# Reshaping a nanobody's interface with ribonuclease P protein

The target is the ribonuclease P protein component from Thermicanus: MRIHRLKKSKDFSLTLKRGRSIADSSLVIYYKKNEESIPFRVGFSVGKKVGKAVERNYYKRILREMMRKYSLRIKNGYDLVIIARVGVREKGYQEIENSLLKLLKKASLLKGDFMV

The starting binder is a 116-residue nanobody: EVQLVESGGGLVQAGGSLGLSCSASGLTFSANIMGWYRQAPGKQREFVARIFSGGSTNYADTVKGRFTISRDNAKNTVYLQMNSLKPEDTAVYYCSSQDSAGRFYWGQGTLVTVSS

Folding the sequences together gives this model.
């Protein structure tokens, strides 16, 4: 399933400025309701303290792949921005994936009972 | 055909040291992210360390300052030097490789037992 990216810097910025947020040591998710976002739209960012370009590109790529993997389980009608924080450096792939799912659940961004 | 073969596991007393190595074949070693994961009995596989193609390293918080990952691209080998070992480090240690497509490859594992 292809994911729809937040393409315009304005939409990305509005999600950060006007959206709600939830975080743990590894990730921040910003989300803002937008009924026209069907399917949902998502942008990705990696904090500069996470590492150099090779490291940051790795984390951006794996987060994009995870969001694609779970795309059918995520509520539509939202614009999301997923930010990797420095804590990802201490985490393996599955730990980062679990963090993403836990935060999506806490933000009520998962459809139905997909958490089980 | 990708093959990753770990060696160096064994029994060691708490406070001791062990060096693990992993020989790789069938892949573009210098371009891949190499790493170590471990699995204790009854637990999920957990991240230990990774080393990027450019030489940057990441470590799980539980092993920082005690473990050192390194690579020798000429020998297609990744190493894990483990110092100040604790009983909770007891696990099967797996070598990992992640290619540019995000695909993971795993070795067969080598057992490390740390006795008190």
């Amino acid at each position: 399933m292809r994911i729809h990216r937040l393409k315009k810097s304005k939409d990305f910025s509005l999600t950060l400025k006007r959206g709600r947020s939830i975080a743990d040591s590894s990730l921040v998710i910003y989300y803002k309701k937008n009924e026209e976002s069907i399917p949902f739209r998502v942008g990705f960012s990696v904090g500069k303290k996470v590492g150099k370009a090779v490291e940051r590109n790795y984390y951006k790529r794996i987060l994009r792949e995870m969001m694609r993997k779970y795309s059918l389980r995520i509520k539509n009608g939202y614009d999301l921005v997923i930010i990797a924080r420095v804590g990802v450096r201490e985490k393996g792939y599955q730990e980062i994936e679990n963090s993403l799912l836990k935060l999506l659940k806490k933000a009520s961004l998962l459809k139905g009972d997909f958490m089980v | 055909e990708v093959q990753l073969v770990e060696s160096g596991g064994g029994l060691v007393q708490a406070g001791g040291s062990l060096g693990l190595s992993c020989s790789a074949s069938g892949l573009t070693f210098s371009a891949n992210i190499m790493g170590w994961y471990r699995q204790a009995p009854g637990k999920q596989r957990e991240f230990v360390a990774r080393i990027f193609s450019g030489g940057s390293t990441n470590y799980a918080d539980t092993v920082k300052g005690r473990f050192t990952i390194s690579r020798d691209n000429a020998k297609n080998t990744v190493y894990l030097q483990m110092n100040s070992l604790k009983p909770e480090d007891t696990a099967v240690y797996y070598c990992s490789s992640q290619d540019s497509a995000g695909r993971f490859y795993w070795g067969q594992g080598t057992l490390v037992t740390v006795s008190s």

The site is mostly helical, covering target residues from Val54 to Glu65 and from Val88 to Glu95, with a short loop at Lys91 and Gly92. Numbering is sequential along each chain, and residues belong to the binder unless marked as the target's. All structures and binding effects here are computed, and none is measured. Each variant is compared with its parent sequence, the best design so far.

## CDR2 and the middle of the site

Does glutamate in place of Arg50 improve, impair or maintain binding? The arginine hydrogen-bonds to the target's Tyr59 and Lys91 backbone.

Result: It likely impairs binding severely. No reliable pose emerges. Glutamate cannot donate those hydrogen bonds, and its charge probably suits a site bearing target Glu55 and Glu90 poorly.

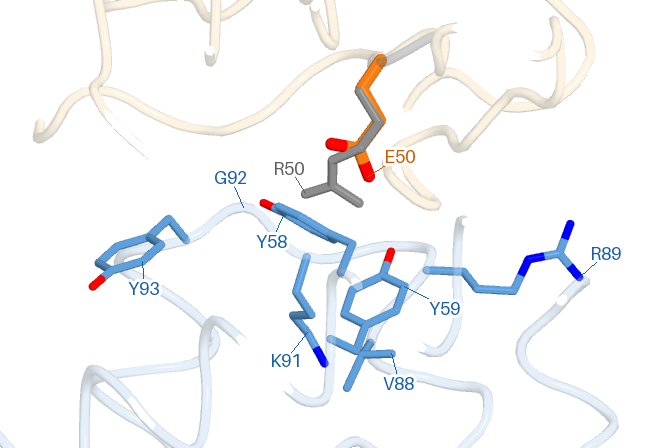
Glutamate (orange) in place of Arg50 (gray), overlaid on the parent's pose, with target residues including Tyr59 and Lys91 in blue. In every panel, a dashed line is a polar contact in that particular model; the text counts only contacts that most of the models share.

Do leucine in place of Arg50, proline in place of Ser56 and isoleucine in place of Thr57 impair binding? Besides Arg50's bonds, this involves Ser56's hydrogen bond to target Glu55 and Thr57's faint contact with target Arg89.

Result: Yes, predicted binding is greatly impaired. The binder cannot be placed with confidence. Lost hydrogen bonds are a plausible cause, though no replacement is isolated.

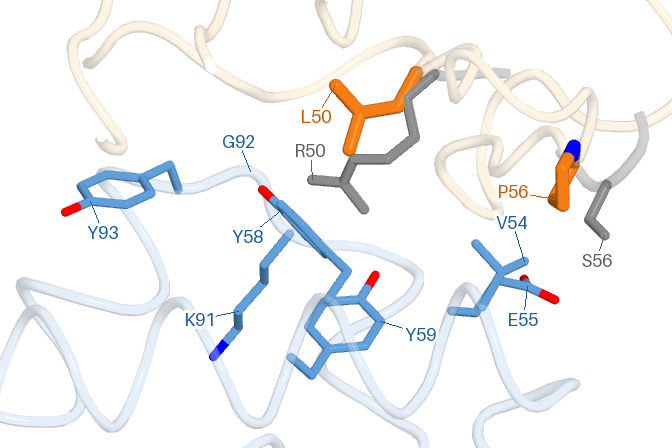
Leucine in place of Arg50 and proline in place of Ser56, with target Glu55, Tyr59 and Lys91.

## The loops along the target's Tyr58 helix

How does valine in place of Ile33 affect the favourability of binding? This CDR1 isoleucine rests against target Tyr58.

Result: It goes up in the prediction, and Val33 is carried forward. Valine keeps that contact, while Phe52 gains one with target Val54. The smaller side chain may let the loops settle closer.

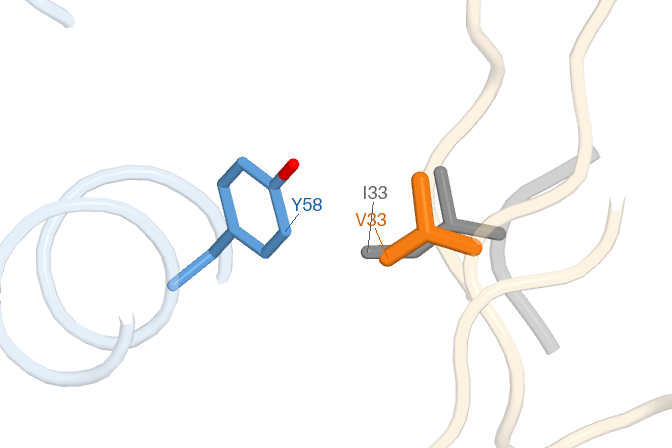
Valine in place of Ile33, with target Tyr58.

Do serine in place of Gly54 and glycine in place of Asp99 strengthen, weaken or preserve binding? Neither old residue, in CDR2 and CDR3 respectively, touches the target consistently.

Result: They strengthen it, by this estimate, and both join the parent sequence. Ser54 meets target Val54, and the Gly99 backbone hydrogen-bonds to target Arg61. Either contact could explain the gain.

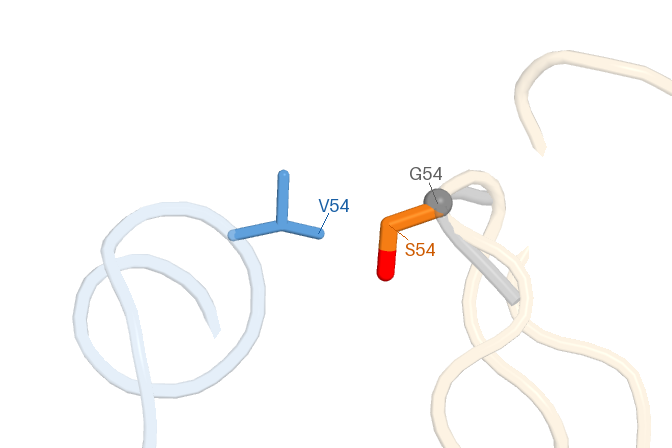
Serine in place of Gly54, with target Val54.

Could tyrosine in place of Asn58 and tryptophan in place of the binder's Tyr59 cost some grip? In CDR2, Asn58 hydrogen-bonds to target Tyr59 and lies against target Arg89, while its neighbour grazes target Arg89 and Glu90.

Result: Yes, the modelled grip loosens sharply. The new tyrosine still meets target Arg89, but the hydrogen bond disappears, as does Lys64's salt bridge to target Glu90. Other contacts shift too, suggesting that the bulky rings unsettle the fit.

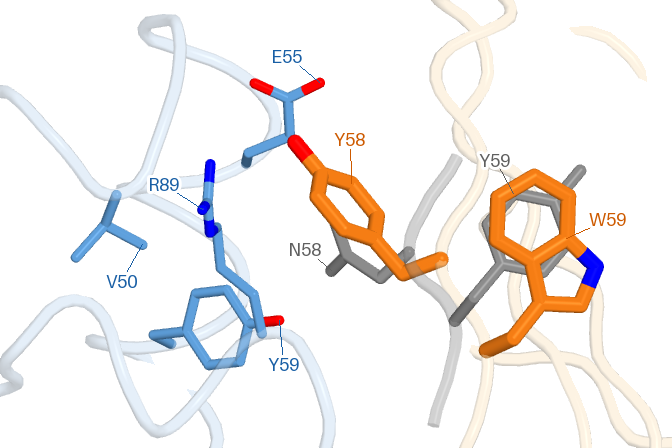
Tyrosine in place of Asn58 and tryptophan in place of binder Tyr59, with target Glu55, Tyr59 and Arg89.

Do asparagine in place of Ser53, valine in place of Ser56 and lysine in place of Asn58 improve, impair or maintain binding? Ser53 brushes target Val54, Ser56 rests on target Glu55, and Asn58 bonds to target Tyr59.

Result: They likely impair it badly. No dependable pose is found. Losing Asn58 may matter, but the other replacements could contribute.

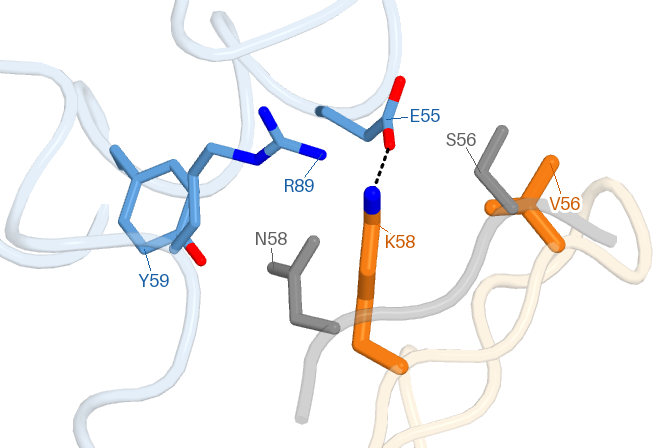
Lysine in place of Asn58 and valine in place of Ser56, with target Glu55, Tyr59 and Arg89.

## CDR3 beside target Tyr58 and Arg61

Do threonine in place of Ser53, glutamate in place of Gln98 and proline in place of Gly102 impair binding? Gln98 lies against target Tyr58 and hydrogen-bonds to it. Ser53 only skims target Val54, as Gly102 does target Arg61.

Result: No, predicted binding is left intact, and the parent sequence stays. Glutamate, shaped much like glutamine, keeps both interactions, and Arg50 now also touches target Tyr58. Thr53 remains peripheral, and Pro102 finds no steady partner.

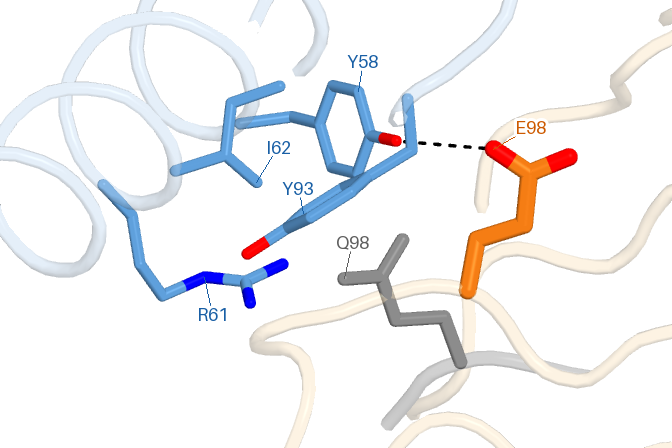
Glutamate in place of Gln98, with target Tyr58, Arg61, Ile62 and Tyr93.

How is the favourability of binding affected by just glutamate in place of Gln98 and proline in place of Gly102, beside target Tyr58 and Arg61?

Result: It is essentially unaffected in the model, and neither is kept. Glu98 again holds target Tyr58, joined by Arg50. Gly99's bond to target Arg61 is lost, so it may be dispensable or compensated for.

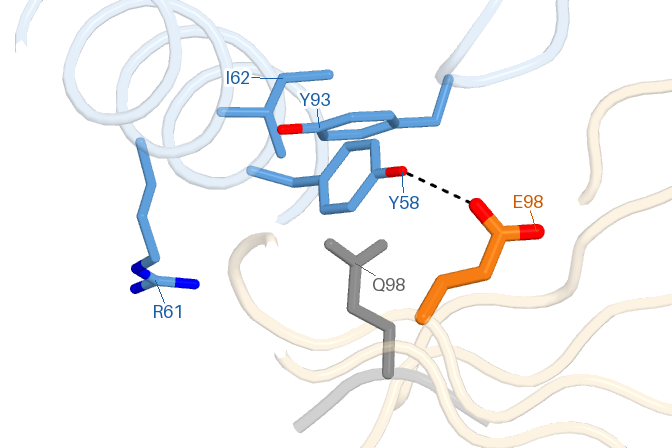
Glutamate in place of Gln98, near target Tyr58 and Arg61.

Do glutamate in place of Gln98 and aspartate in place of Gly99 strengthen, weaken or preserve binding? The old residues hydrogen-bond to target Tyr58 and Arg61 respectively.

Result: They preserve it, by this estimate, and the parent sequence stands. Glu98 keeps its bond, while the restored aspartate scarcely reaches target Arg61. Opposite charges nearby do not guarantee a salt bridge.

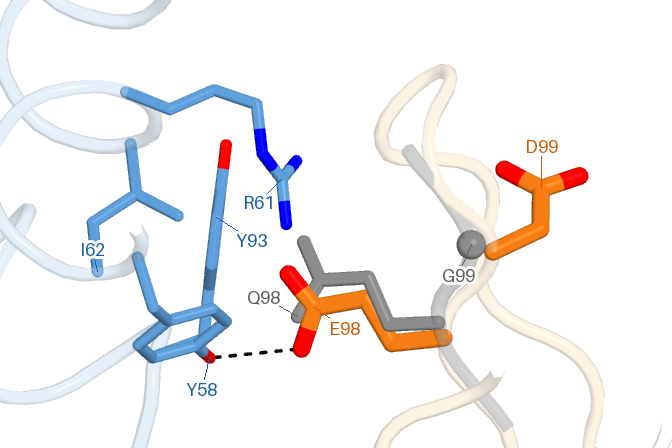
Glutamate in place of Gln98 and aspartate in place of Gly99, with target Tyr58 and Arg61.

Could isoleucine in place of Gln98, the hydrogen-bond partner of target Tyr58, cost some grip?

Result: Yes, the predicted grip loosens greatly. Isoleucine still lies against the ring, now joined by Arg50, but its side chain cannot hydrogen-bond. That loss may matter in this particular parent sequence.

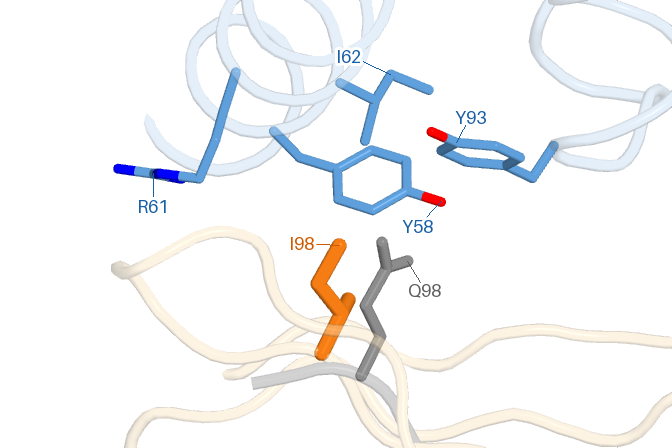
Isoleucine in place of Gln98, with target Tyr58, Arg61 and Ile62.

## Across the three loops

Do alanine in place of Ser56, arginine in place of the binder's Tyr59 and proline in place of Gly102 improve, impair or maintain binding? Ser56 rests on target Glu55, the tyrosine grazes target Arg89 and Glu90, and Gly102 brushes target Arg61.

Result: They likely improve it, and all three are carried forward. Ala56 stays against target Glu55, which gains a hydrogen bond from Ser54, and Pro102 now meets target Glu65. Arg59 makes only glancing contacts, though its charge may complement target Glu90. Credit cannot be assigned to any one replacement.

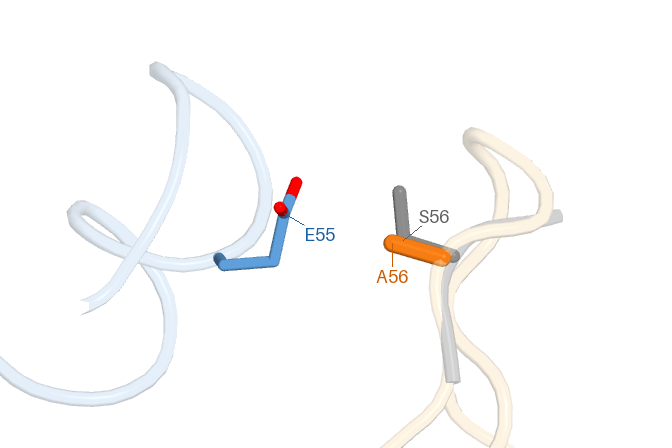
Alanine in place of Ser56, with target Glu55.

Do aspartates in place of Arg50 and Pro102 impair binding? Arg50 still bridges target Tyr59 and Lys91, and Pro102 sits against target Glu65.

Result: Yes, computed binding is heavily impaired, with no trustworthy pose. Losing the arginine's bonds is the likeliest cause, although repulsion from target Glu65 could add to it.

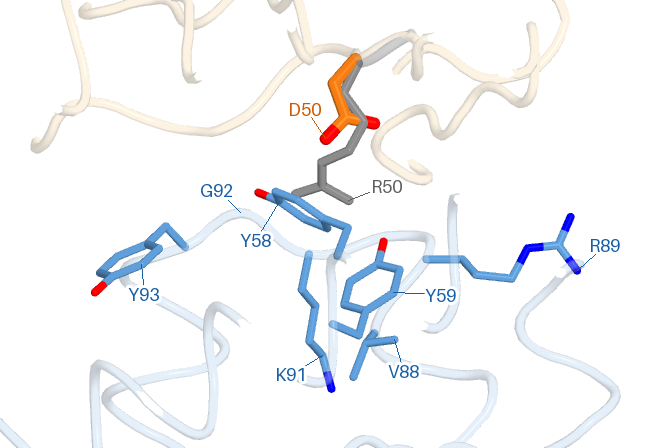
Aspartate in place of Arg50, overlaid on the parent's pose, with target Tyr59 and Lys91.

How is the favourability of binding affected by isoleucine in place of Gln98 and lysine in place of Arg103? Gln98 bonds to target Tyr58, while Arg103 has no lasting target contact.

Result: It is about the same in the prediction, and neither is kept. Ile98 touches target Tyr58 without a hydrogen bond, and Lys103 stays unengaged. That bond appears less important here.

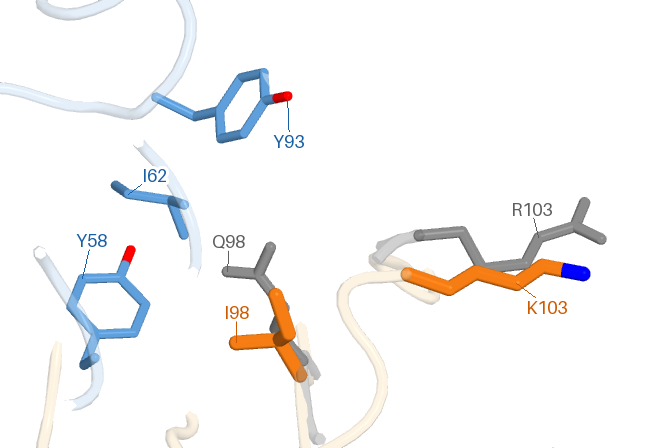
Isoleucine in place of Gln98 and lysine in place of Arg103, with target Tyr58, Ile62 and Tyr93.

Does isoleucine alone in place of Gln98, still bonded to target Tyr58, strengthen, weaken or preserve binding in this parent sequence?

Result: It preserves it, by this estimate, and Gln98 stays. Ile98 only skims target Tyr58 and Ile62. The same replacement is very costly in the earlier parent, so Ala56, Arg59 and Pro102 as a group seem to make it tolerable. The contacts do not establish how.

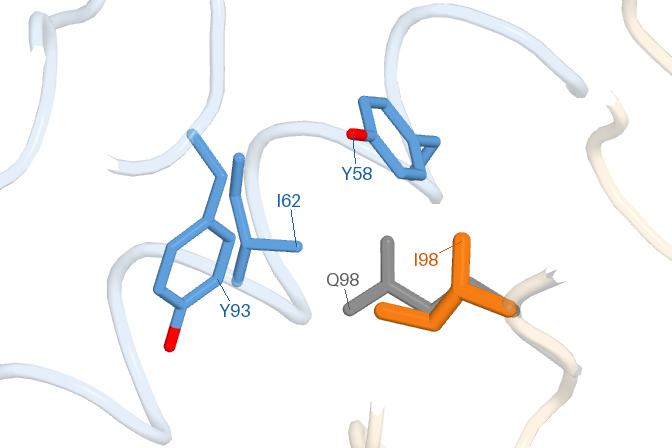
Isoleucine in place of Gln98, with target Tyr58, Ile62 and Tyr93.

Could glutamate in place of Ser30, a CDR1 residue without a regular target partner, cost some grip?

Result: No, the modelled grip stays much as before, and Ser30 is retained. Glutamate finds no partner either, probably because the position lies outside the interface.

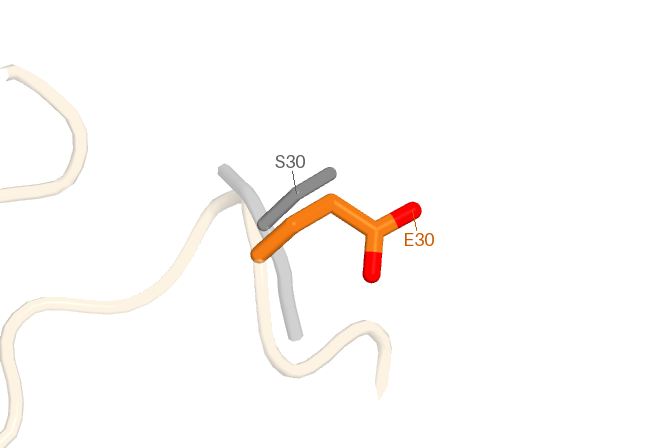
Glutamate in place of Ser30, with no target residue close enough to draw.

## Around Phe52 and Arg50

Do tyrosine in place of Phe52, alanine in place of Ser54 and valine in place of Ser100 improve, impair or maintain binding? Phe52 nestles among target Val54, Glu55, Tyr58 and Tyr59. Ser54 touches the first and bonds to the second, while Ser100 brushes target Arg61.

Result: They likely impair it severely. The binder adopts a different pose, with Tyr52 hydrogen-bonding to target Glu95, Ala54 pairing backbones with target Arg89, and Val100 unengaged. The added hydroxyl may not fit the original niche, though it is not tested alone.

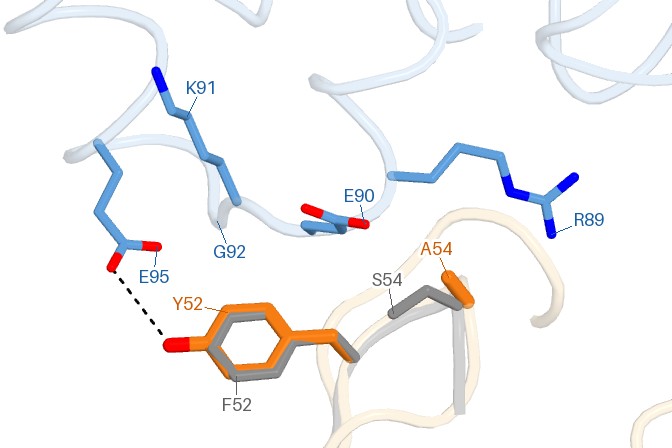
Tyrosine in place of Phe52 and alanine in place of Ser54, with the parent overlaid on the new pose near target Arg89, Glu90 and Glu95.

Do leucine in place of Phe52 and glutamates in place of Ala56 and Asn58 impair binding? Phe52 fills its niche, Ala56 touches target Glu55, and Asn58 contacts target Tyr59 and Arg89.

Result: Yes, predicted binding is far weaker, and no convincing pose appears. Removing the ring and adding acids near target Glu55 could both contribute.

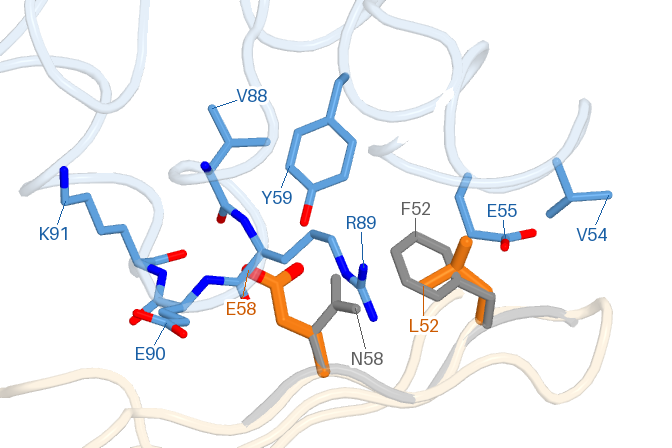
Leucine in place of Phe52 and glutamate in place of Asn58, overlaid on the parent's pose, with target Glu55, Tyr59 and Arg89.

How is the favourability of binding affected by phenylalanine in place of Arg50, the link between target Tyr59 and the Lys91 backbone?

Result: It goes down steeply in the model, leaving the pose unresolved. Aromatic bulk apparently cannot substitute for arginine's reach, charge and hydrogen bonds.

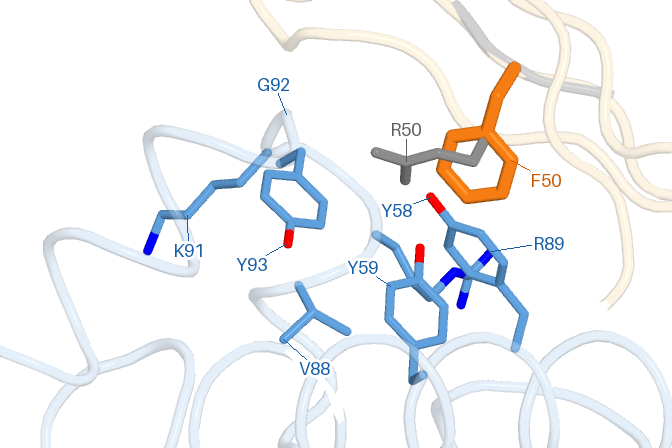
Phenylalanine in place of Arg50, overlaid on the parent's pose, with target Tyr58, Tyr59 and Lys91.

## The whole interface

The best design overall is: EVQLVESGGGLVQAGGSLGLSCSASGLTFSANVMGWYRQAPGKQREFVARIFSSGATNRADTVKGRFTISRDNAKNTVYLQMNSLKPEDTAVYYCSSQGSAPRFYWGQGTLVTVSS

It carries Val33, Ser54, Ala56, Arg59, Gly99 and Pro102. It is predicted to bind far better than the start, with a confidently modelled interface.

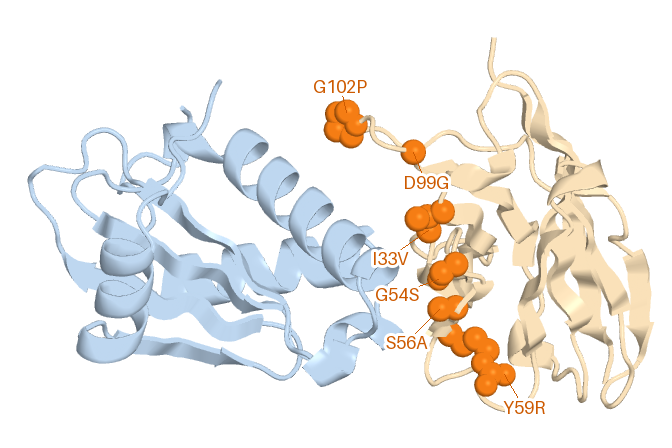
The final complex, with the target pale blue, the binder pale orange and side chains that differ from the start as orange spheres.

The predictions most clearly favor arginine at position 50, bonding to target Tyr59 and the Lys91 backbone. They also favor phenylalanine at 52 against the helix and asparagine at 58 bonding to target Tyr59, although neither is replaced alone. Tyr37, Phe47, Lys64 and Phe104 cover the target from Glu90 to Tyr93, but go untested.

Around this core, the predictions favor compact side chains: valine at 33 and, as parts of combined changes, serine at 54, alanine at 56, glycine at 99 and proline at 102, with the longer Arg59 at the rim. At 98, glutamine or glutamate keeps the bond to target Tyr58, whereas tolerance of isoleucine depends on the surrounding sequence. The predictions argue against acidic or hydrophobic residues at 50 and, less directly, against crowding CDR2 with larger rings or negative charges.